# Shaping a nanobody around a phenylalanine loop

A phenylalanine on a loop, followed by two prolines, marks this site on a helix-turn-helix transcriptional regulator from Bacteroidota. The binder is a 120-residue nanobody.

Target: MLTKGGCPKSALSIKDALEVLEGRWKLLILFALSSGKKRFGQLAREVPGITDKTLSKELKNLEANKLITRRVLDTFPPTVEYAITEHGMSLEKVMEELHFWGLAHRSLIIGTPVNAE

Starting design: EVQVVESGGGLVQPGGSLRLSCAASGFTFGTDMMIVGWYRQAPGNQHERVAIILDPDQPEYPDSVKGRFTISRDNAKNTGYLQMNSLKSEDTAVYYCAAFNEAKEDDSYWGQGTQVTVSS

Backbone model:
């Protein structure tokens, strides 16, 4: 893949993507939001192990990179909703490929055949 | 325990100004996932949101007060403010400071209210 990119700047584009997606939480948060709008508490439950402080920090970063939106609804009491953007949804295939690669990698490390579903 | 206490209400003439204060305890203003806002209620009406502030300092106002009211905060004093300028008779109401936990949506925390009366 890297050599098939052909461009001397292929590593630069990969670096740009990694700078946006770095850490273990951003893609997991985007995956949770791919199924619909969520409130903070829902996201905290759907991304196990994340702290509220870390989730808040990651959400601000994702919003700054235009991968999600944050909206205060005109409700009583006020409700804040997070939603994945079209730009965030463009990462769906990346997340899918990472998922399958992760399964294969885990199988290799544990010794389980990769062709399992 | 989360508490908010408002102060600064009173009687003013049309065109006047008031500054309301919202002293918070039990949370750190702006850093604990707390949404803080100002609401008002005139007799016979439902609560109306007057101002809300999201981290980091993203205030929102309804059209009825936009340009006249300004929400702000002083994190060192753990206190929020609502600066109300160019007051009109329709601004007469009890004003409440309220705090909402974004991470736990079970309860809201309301002050007891402070009366603002705009009258000639």
């Amino acid at each position: 893949m890297l050599t098939k990119g052909g461009c001397p700047k292929s590593a630069l584009s990969i670096k740009d993507a990694l700078e946006v997606l770095e850490g273990r939480w951003k893609l997991l948060i985007l995956f949770a939001l791919s199924s619909g709008k969520k409130r903070f508490g829902q996201l905290a439950r759907e991304v196990p192990g994340i702290t509220d402080k870390t989730l808040s920090k990651e959400l601000k970063n994702l919003e700054a990179n235009k991968l999600i939106t944050r909206r205060v609804l005109d409700t009583f009491p006020p409700t804040v909703e997070y939603a994945i953007t079209e730009h965030g949804m463009s990462l769906e295939k990346v997340m899918e490929e990472l998922h399958f690669w992760g399964l294969a990698h885990r199988s290799l490390i544990i010794g389980t055949p990769v062709n399992a579903e | 325990e989360v508490q908010v206490v408002e102060s600064g209400g009173g009687l003013v003439q049309p065109g006047g100004s008031l500054r309301l204060s919202c002293a918070a305890s039990g949370f750190t203003f702006g850093t604990d996932m707390m949404i803080v806002g100002w609401y008002r209620q005139a007799p016979g009406n439902q609560h109306e949101r007057v101002a809300i502030i999201l981290d980091p300092d993203q205030p929102e106002y309804p059209d009825s007060v936009k340009g006249r009211f300004t929400i702000s905060r002083d994190n060192a004093k753990n206190t929020g403010y609502l600066q109300m300028n160019s007051l009109k008779s329709e601004d007469t109401a009890v004003y409440y400071c309220a705090a909402f936990n974004e991470a736990k949506e079970d309860d809201s925390y309301w002050g007891q209210g402070t009366q603002v009366t705009v009258s000639s």

Every structure and change in binding here is computed, not measured. Numbering runs sequentially along each chain, not by an antibody scheme.

That phenylalanine is target F76, and the binder's framework residues Y39, H47 and W110 gather around it. CDR2 lies against target V72, while CDR3 reaches the target's P77, P78, Y82, F40 and R39. All changes are made to the binder and compared with the best design so far.

## Round 1

Q: What is the expected effect of F29L+F100A+S108R on binding?

A: It is expected to enhance binding, and all three changes are kept. In CDR3, A100 retains target P78 but gives up P77, which R108 now meets. Binder I35 and Y39 also reach target P78, perhaps because alanine makes room, and Y39 hydrogen-bonds to the target's T75 backbone. Binder D55 loses its salt bridge to target K60. Position 29 in CDR1 has no lasting contact either way.

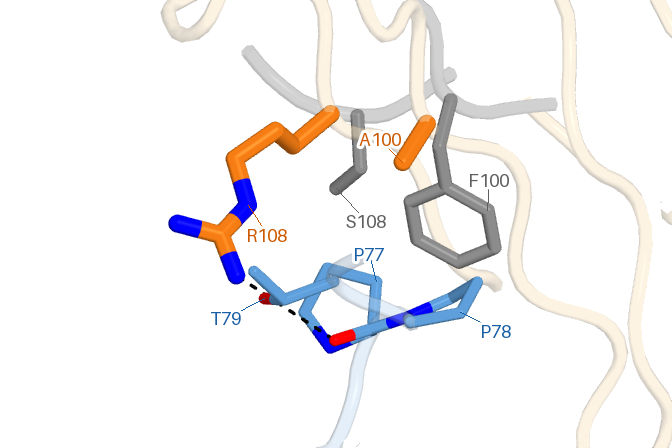
F100A and S108R beside target P77 and P78, with old side chains gray, new ones orange and target residues blue. Only one of the repeated predictions is pictured each time, with dashes for its possible hydrogen bonds; the text counts only contacts that most of the models share.

## Round 2

Q: Is I35V+L54I+A100L+R108D going to bind worse?

A: Yes, it is predicted to bind worse, so it is dropped. The shorter V35 in CDR1 keeps target V80 but loses P78, as does binder I52 with its own P78 contact. L100 adds target V80, I54 forms a backbone hydrogen bond with target R70, and D108 stays on target P77. Thinner packing around P78 may outweigh the gains.

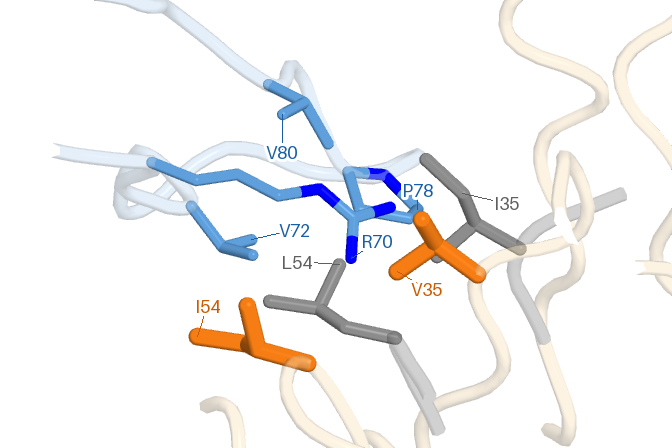
L54I and I35V near target R70, V72, P78 and V80.

## Round 3

Q: Should we expect M33G+L54V+Q58R+A103Y to keep, gain or lose binding?

A: A gain is predicted, and these changes carry forward. G33 in CDR1 lets go of target F40, while Y103 in CDR3 covers both F40 and S56 of the target. An aromatic ring plausibly suits that phenylalanine, though its effect is not isolated. In CDR2, V54 keeps target V72 but leaves R70, and R58 finds no steady partner.

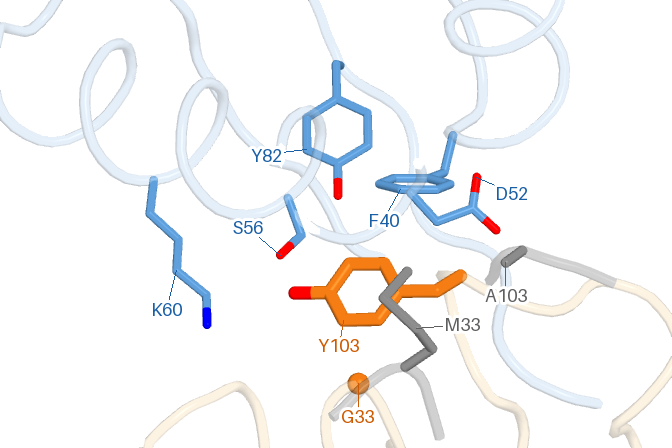
A103Y and M33G near target F40 and S56.

## Round 4

Q: Does I52H+Y103I+E105L improve complementarity at the interface?

A: No, modelled binding worsens greatly. Uncharged L105 in CDR3 cannot keep the salt bridge to target R39. H52 in CDR2 loses target P78, and I103 stays on target F40 but trades S56 for D52. A new bridge from binder R58 to target E63 apparently fails to compensate.

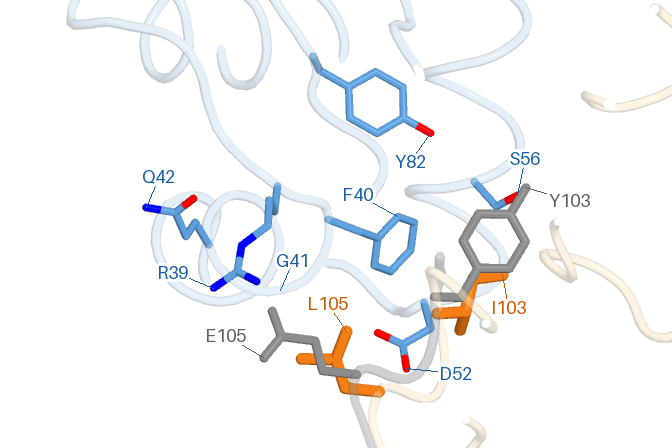
Y103I and E105L near target R39, F40, D52 and S56.

## Round 5

Q: Is A98I+A99V+E102M+E105S a stronger binder than the best design so far?

A: No, it is predicted to be much weaker. These CDR3 changes remove the salt bridges from E102 to target R70 and from E105 to target R39, suggesting that charge pairing matters. I98 shifts from target P77 to P78, which binder I35 and A100 lose. V99 makes no lasting contact.

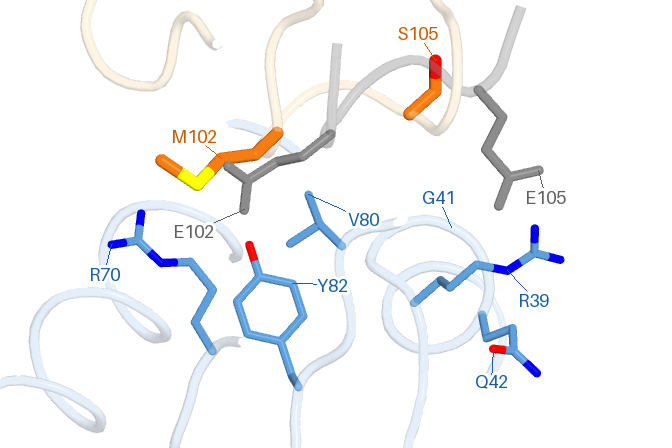
E102M and E105S near target R39, R70 and Y82.

## Round 6

Q: Does E102T+E105D+R108N compromise binding?

A: Yes, severely, in the prediction. T102 still touches target V80 but loses the bridge to R70 and the hydrogen bond to Y82. D105 keeps its charge yet only grazes target R39 here, and binder R49 parts from target D74. N108 stays on target P77, so the lost polar pairings are the likelier cause.

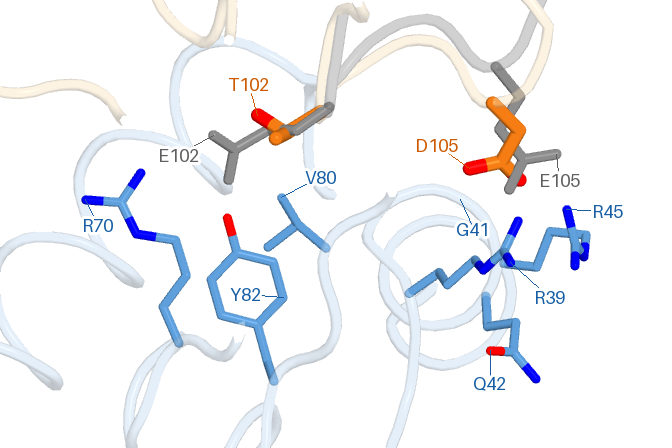
E102T and E105D near target R39, R70, V80 and Y82.

## Round 7

Q: What should D55W+E105W+R108N do to binding?

A: It is expected to diminish binding sharply. W55 in CDR2 rests against target K60 and R70, and N108 keeps target P77, but W105 merely brushes target R39. Added bulk seems a poor substitute for the salt bridge there.

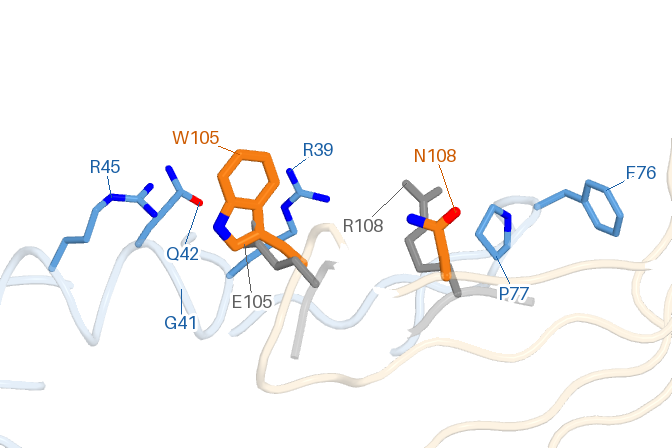
E105W and R108N near target R39, F76 and P77.

## Round 8

Q: Will E102A+R108I bind the target worse?

A: Yes, far worse by prediction. The binder cannot be placed reliably, so no new contacts explain the result. Alanine lacks the carboxylate that E102 offers target R70 and Y82, a plausible cause, although I108 may contribute.

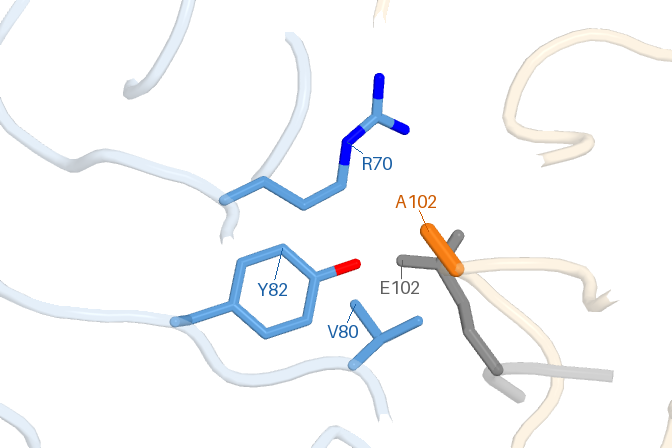
E102A near target R70, V80 and Y82.

## Round 9

Q: Is A100V+Y103N likely to keep, gain or lose binding?

A: A large loss is expected. V100 adds target P77 to its P78 contact, while N103 keeps target F40 but loses S56. Removing the ring may cost useful surface, or valine may crowd the prolines. This pair cannot separate the two.

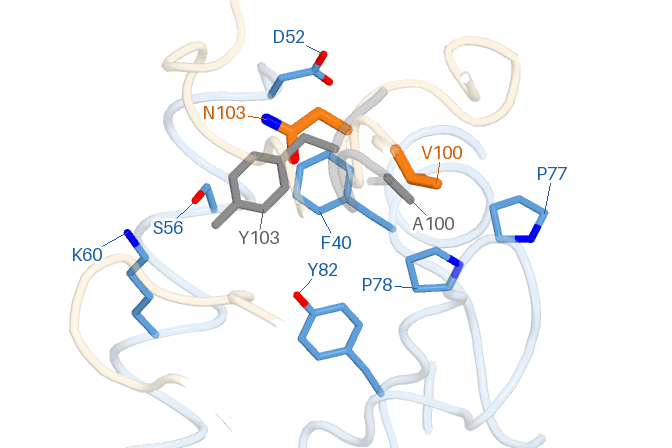
Y103N and A100V near target F40, S56, P77 and P78.

## Round 10

Q: Does I35W+I52Q+D55E improve the fit to the target?

A: No, computed binding is far worse, and no trustworthy pose emerges. Binder I35 and I52 previously cover the nonpolar patch of target V72, P78 and V80, while D55 hardly engages. Tryptophan may be too large for that patch and glutamine too polar.

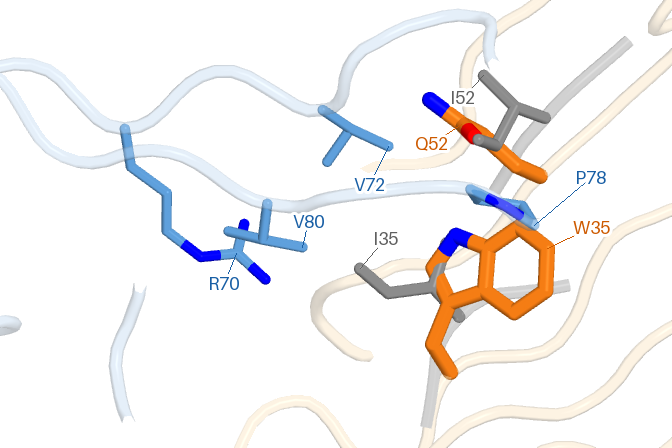
I35W and I52Q near target V72, P78 and V80.

## Round 11

Q: Is E102T+Y103S stronger than the best design so far?

A: No, it is predicted to be far weaker, with a placement too uncertain to read contacts from. The changes remove both the charge facing target R70 and the ring against target F40, probably weakening neighboring CDR3 anchors together.

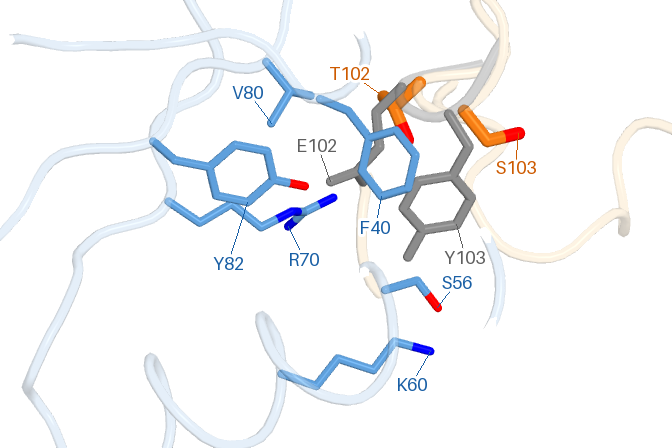
Y103S and E102T, laid onto the earlier design's pose, near target F40, S56, R70 and Y82.

## Round 12

Q: Does D32E+I35L compromise binding?

A: No, it is a predicted improvement, and both CDR1 changes are kept. Where D32 only grazes target K60, the longer E32 forms a salt bridge. L35 keeps target P78 and V80 and takes over V72 from binder I52. Both changes preserve chemistry while adjusting reach, and either could account for the gain.

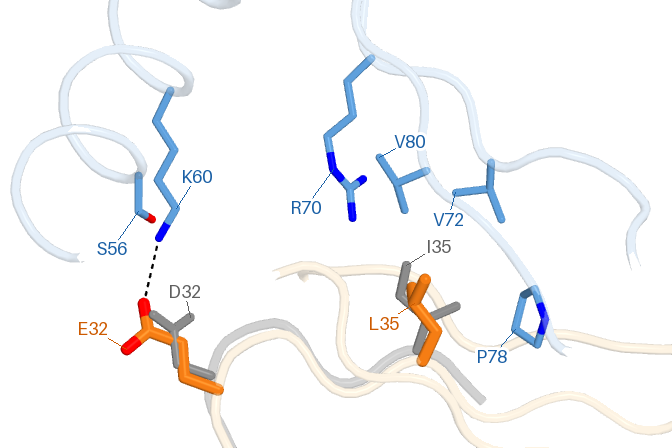
I35L and D32E near target K60, V72, P78 and V80.

## Round 13

Q: What effect do we expect from E32D+A100F+Y103A+R108G?

A: Binding is expected to diminish greatly. D32 holds the bridge to target K60 this time, but A103 loses target S56 and G108 loses target P77. F100 touches only target P78, while binder Y39 loses its hold on target T75 and P78. This echoes round 1: bulk at position 100 may keep the framework from closing in.

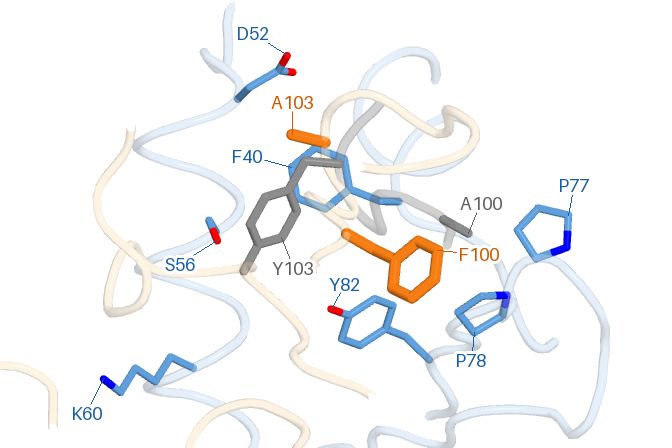
Y103A and A100F near target F40, S56, P77 and P78.

## Round 14

Q: Is L35V+E105D+R108S going to bind worse?

A: Yes, modelled binding is worse. V35 keeps target P78 but loses V72 and V80. Here D105 preserves the bridge to target R39 and S108 still meets target P77, so reduced packing at position 35 is the likeliest explanation.

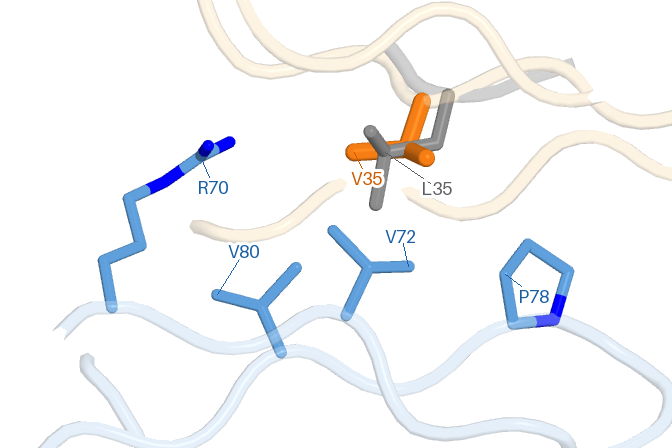
L35V near target V72, P78 and V80.

## Round 15

Q: Would L35D+V54I+D55E+R108S keep, gain or lose binding?

A: It is predicted to lose a great deal. D35 only skims target R70, P78 and V80, and a carboxylate probably suits this largely nonpolar patch poorly. I54 and S108 keep their partners, and E55 remains marginal. Binder R58 also nears the like-charged target R70, and binder Y103 loses its hydrogen bond to target S56.

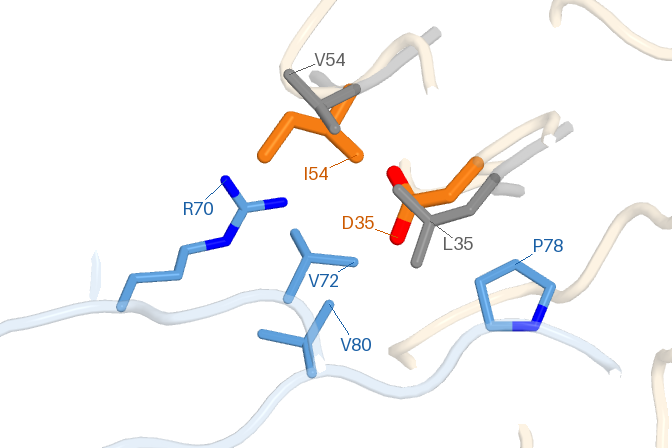
L35D and V54I near target R70, V72, P78 and V80.

## Round 16

Q: Does L35Y+E102Y+Y103E+E105R improve complementarity?

A: No, predicted binding worsens greatly, with no dependable pose to inspect. Judging from the old contacts, Y102 removes the charge paired with target R70, and R105 could repel target R39. E103 puts an acid by target F40, and Y35 may overfill leucine's space.

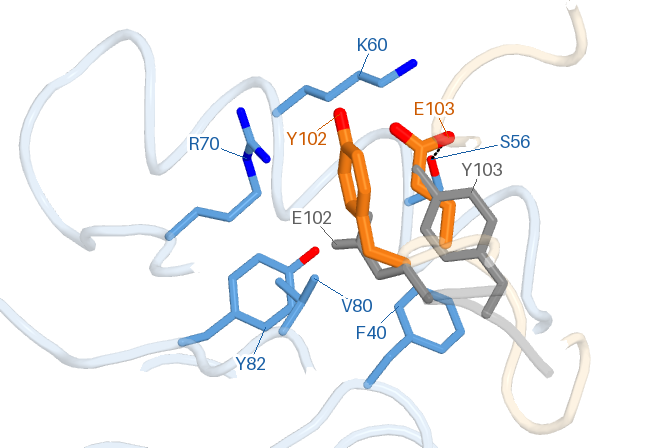
Y103E and E102Y near target F40, S56, R70 and Y82.

## What this target wants

The best design overall comes from round 12. It carries F29L+D32E+M33G+I35L+L54V+Q58R+F100A+A103Y+S108R and is predicted to bind far better than the start, with moderate confidence in the modelled interface.

Final design: EVQVVESGGGLVQPGGSLRLSCAASGFTLGTEGMLVGWYRQAPGNQHERVAIIVDPDRPEYPDSVKGRFTISRDNAKNTGYLQMNSLKSEDTAVYYCAAANEYKEDDRYWGQGTQVTVSS

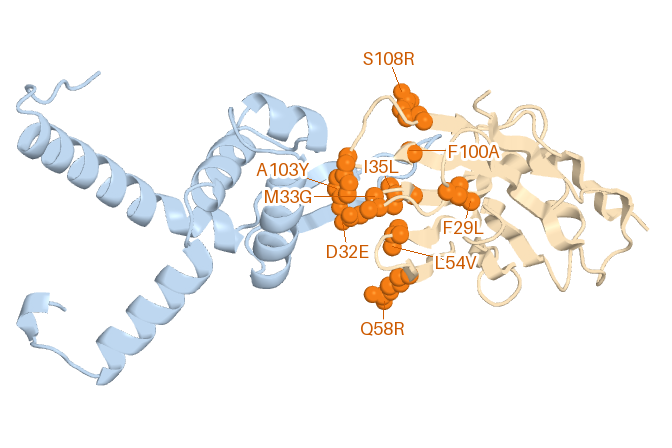
The final complex, with the target pale blue, the binder pale orange and side chains that differ from the start as orange spheres.

The predictions favor an aromatic cradle for target F76, supplied by binder Y39, H47, Y96 and W110, with binder R49 pairing with target D74 nearby. These framework positions are never varied. Beside the target's prolines, the favored combination is a small A100 with R108. Binder position 35 does best with a medium aliphatic side chain, leucine spanning target V72, P78 and V80, supported by binder I52 and V54. At 103, tyrosine is favored against target F40 and S56.

Around this core, the predictions favor glutamates at binder 32, 102 and 105, facing target K60, R70 and R39 respectively. They disfavor losing the acids at 102 and 105, removing the ring at 103, enlarging 100, or making 35 smaller, charged or aromatic. Because every round combines changes, each of these preferences remains an inference.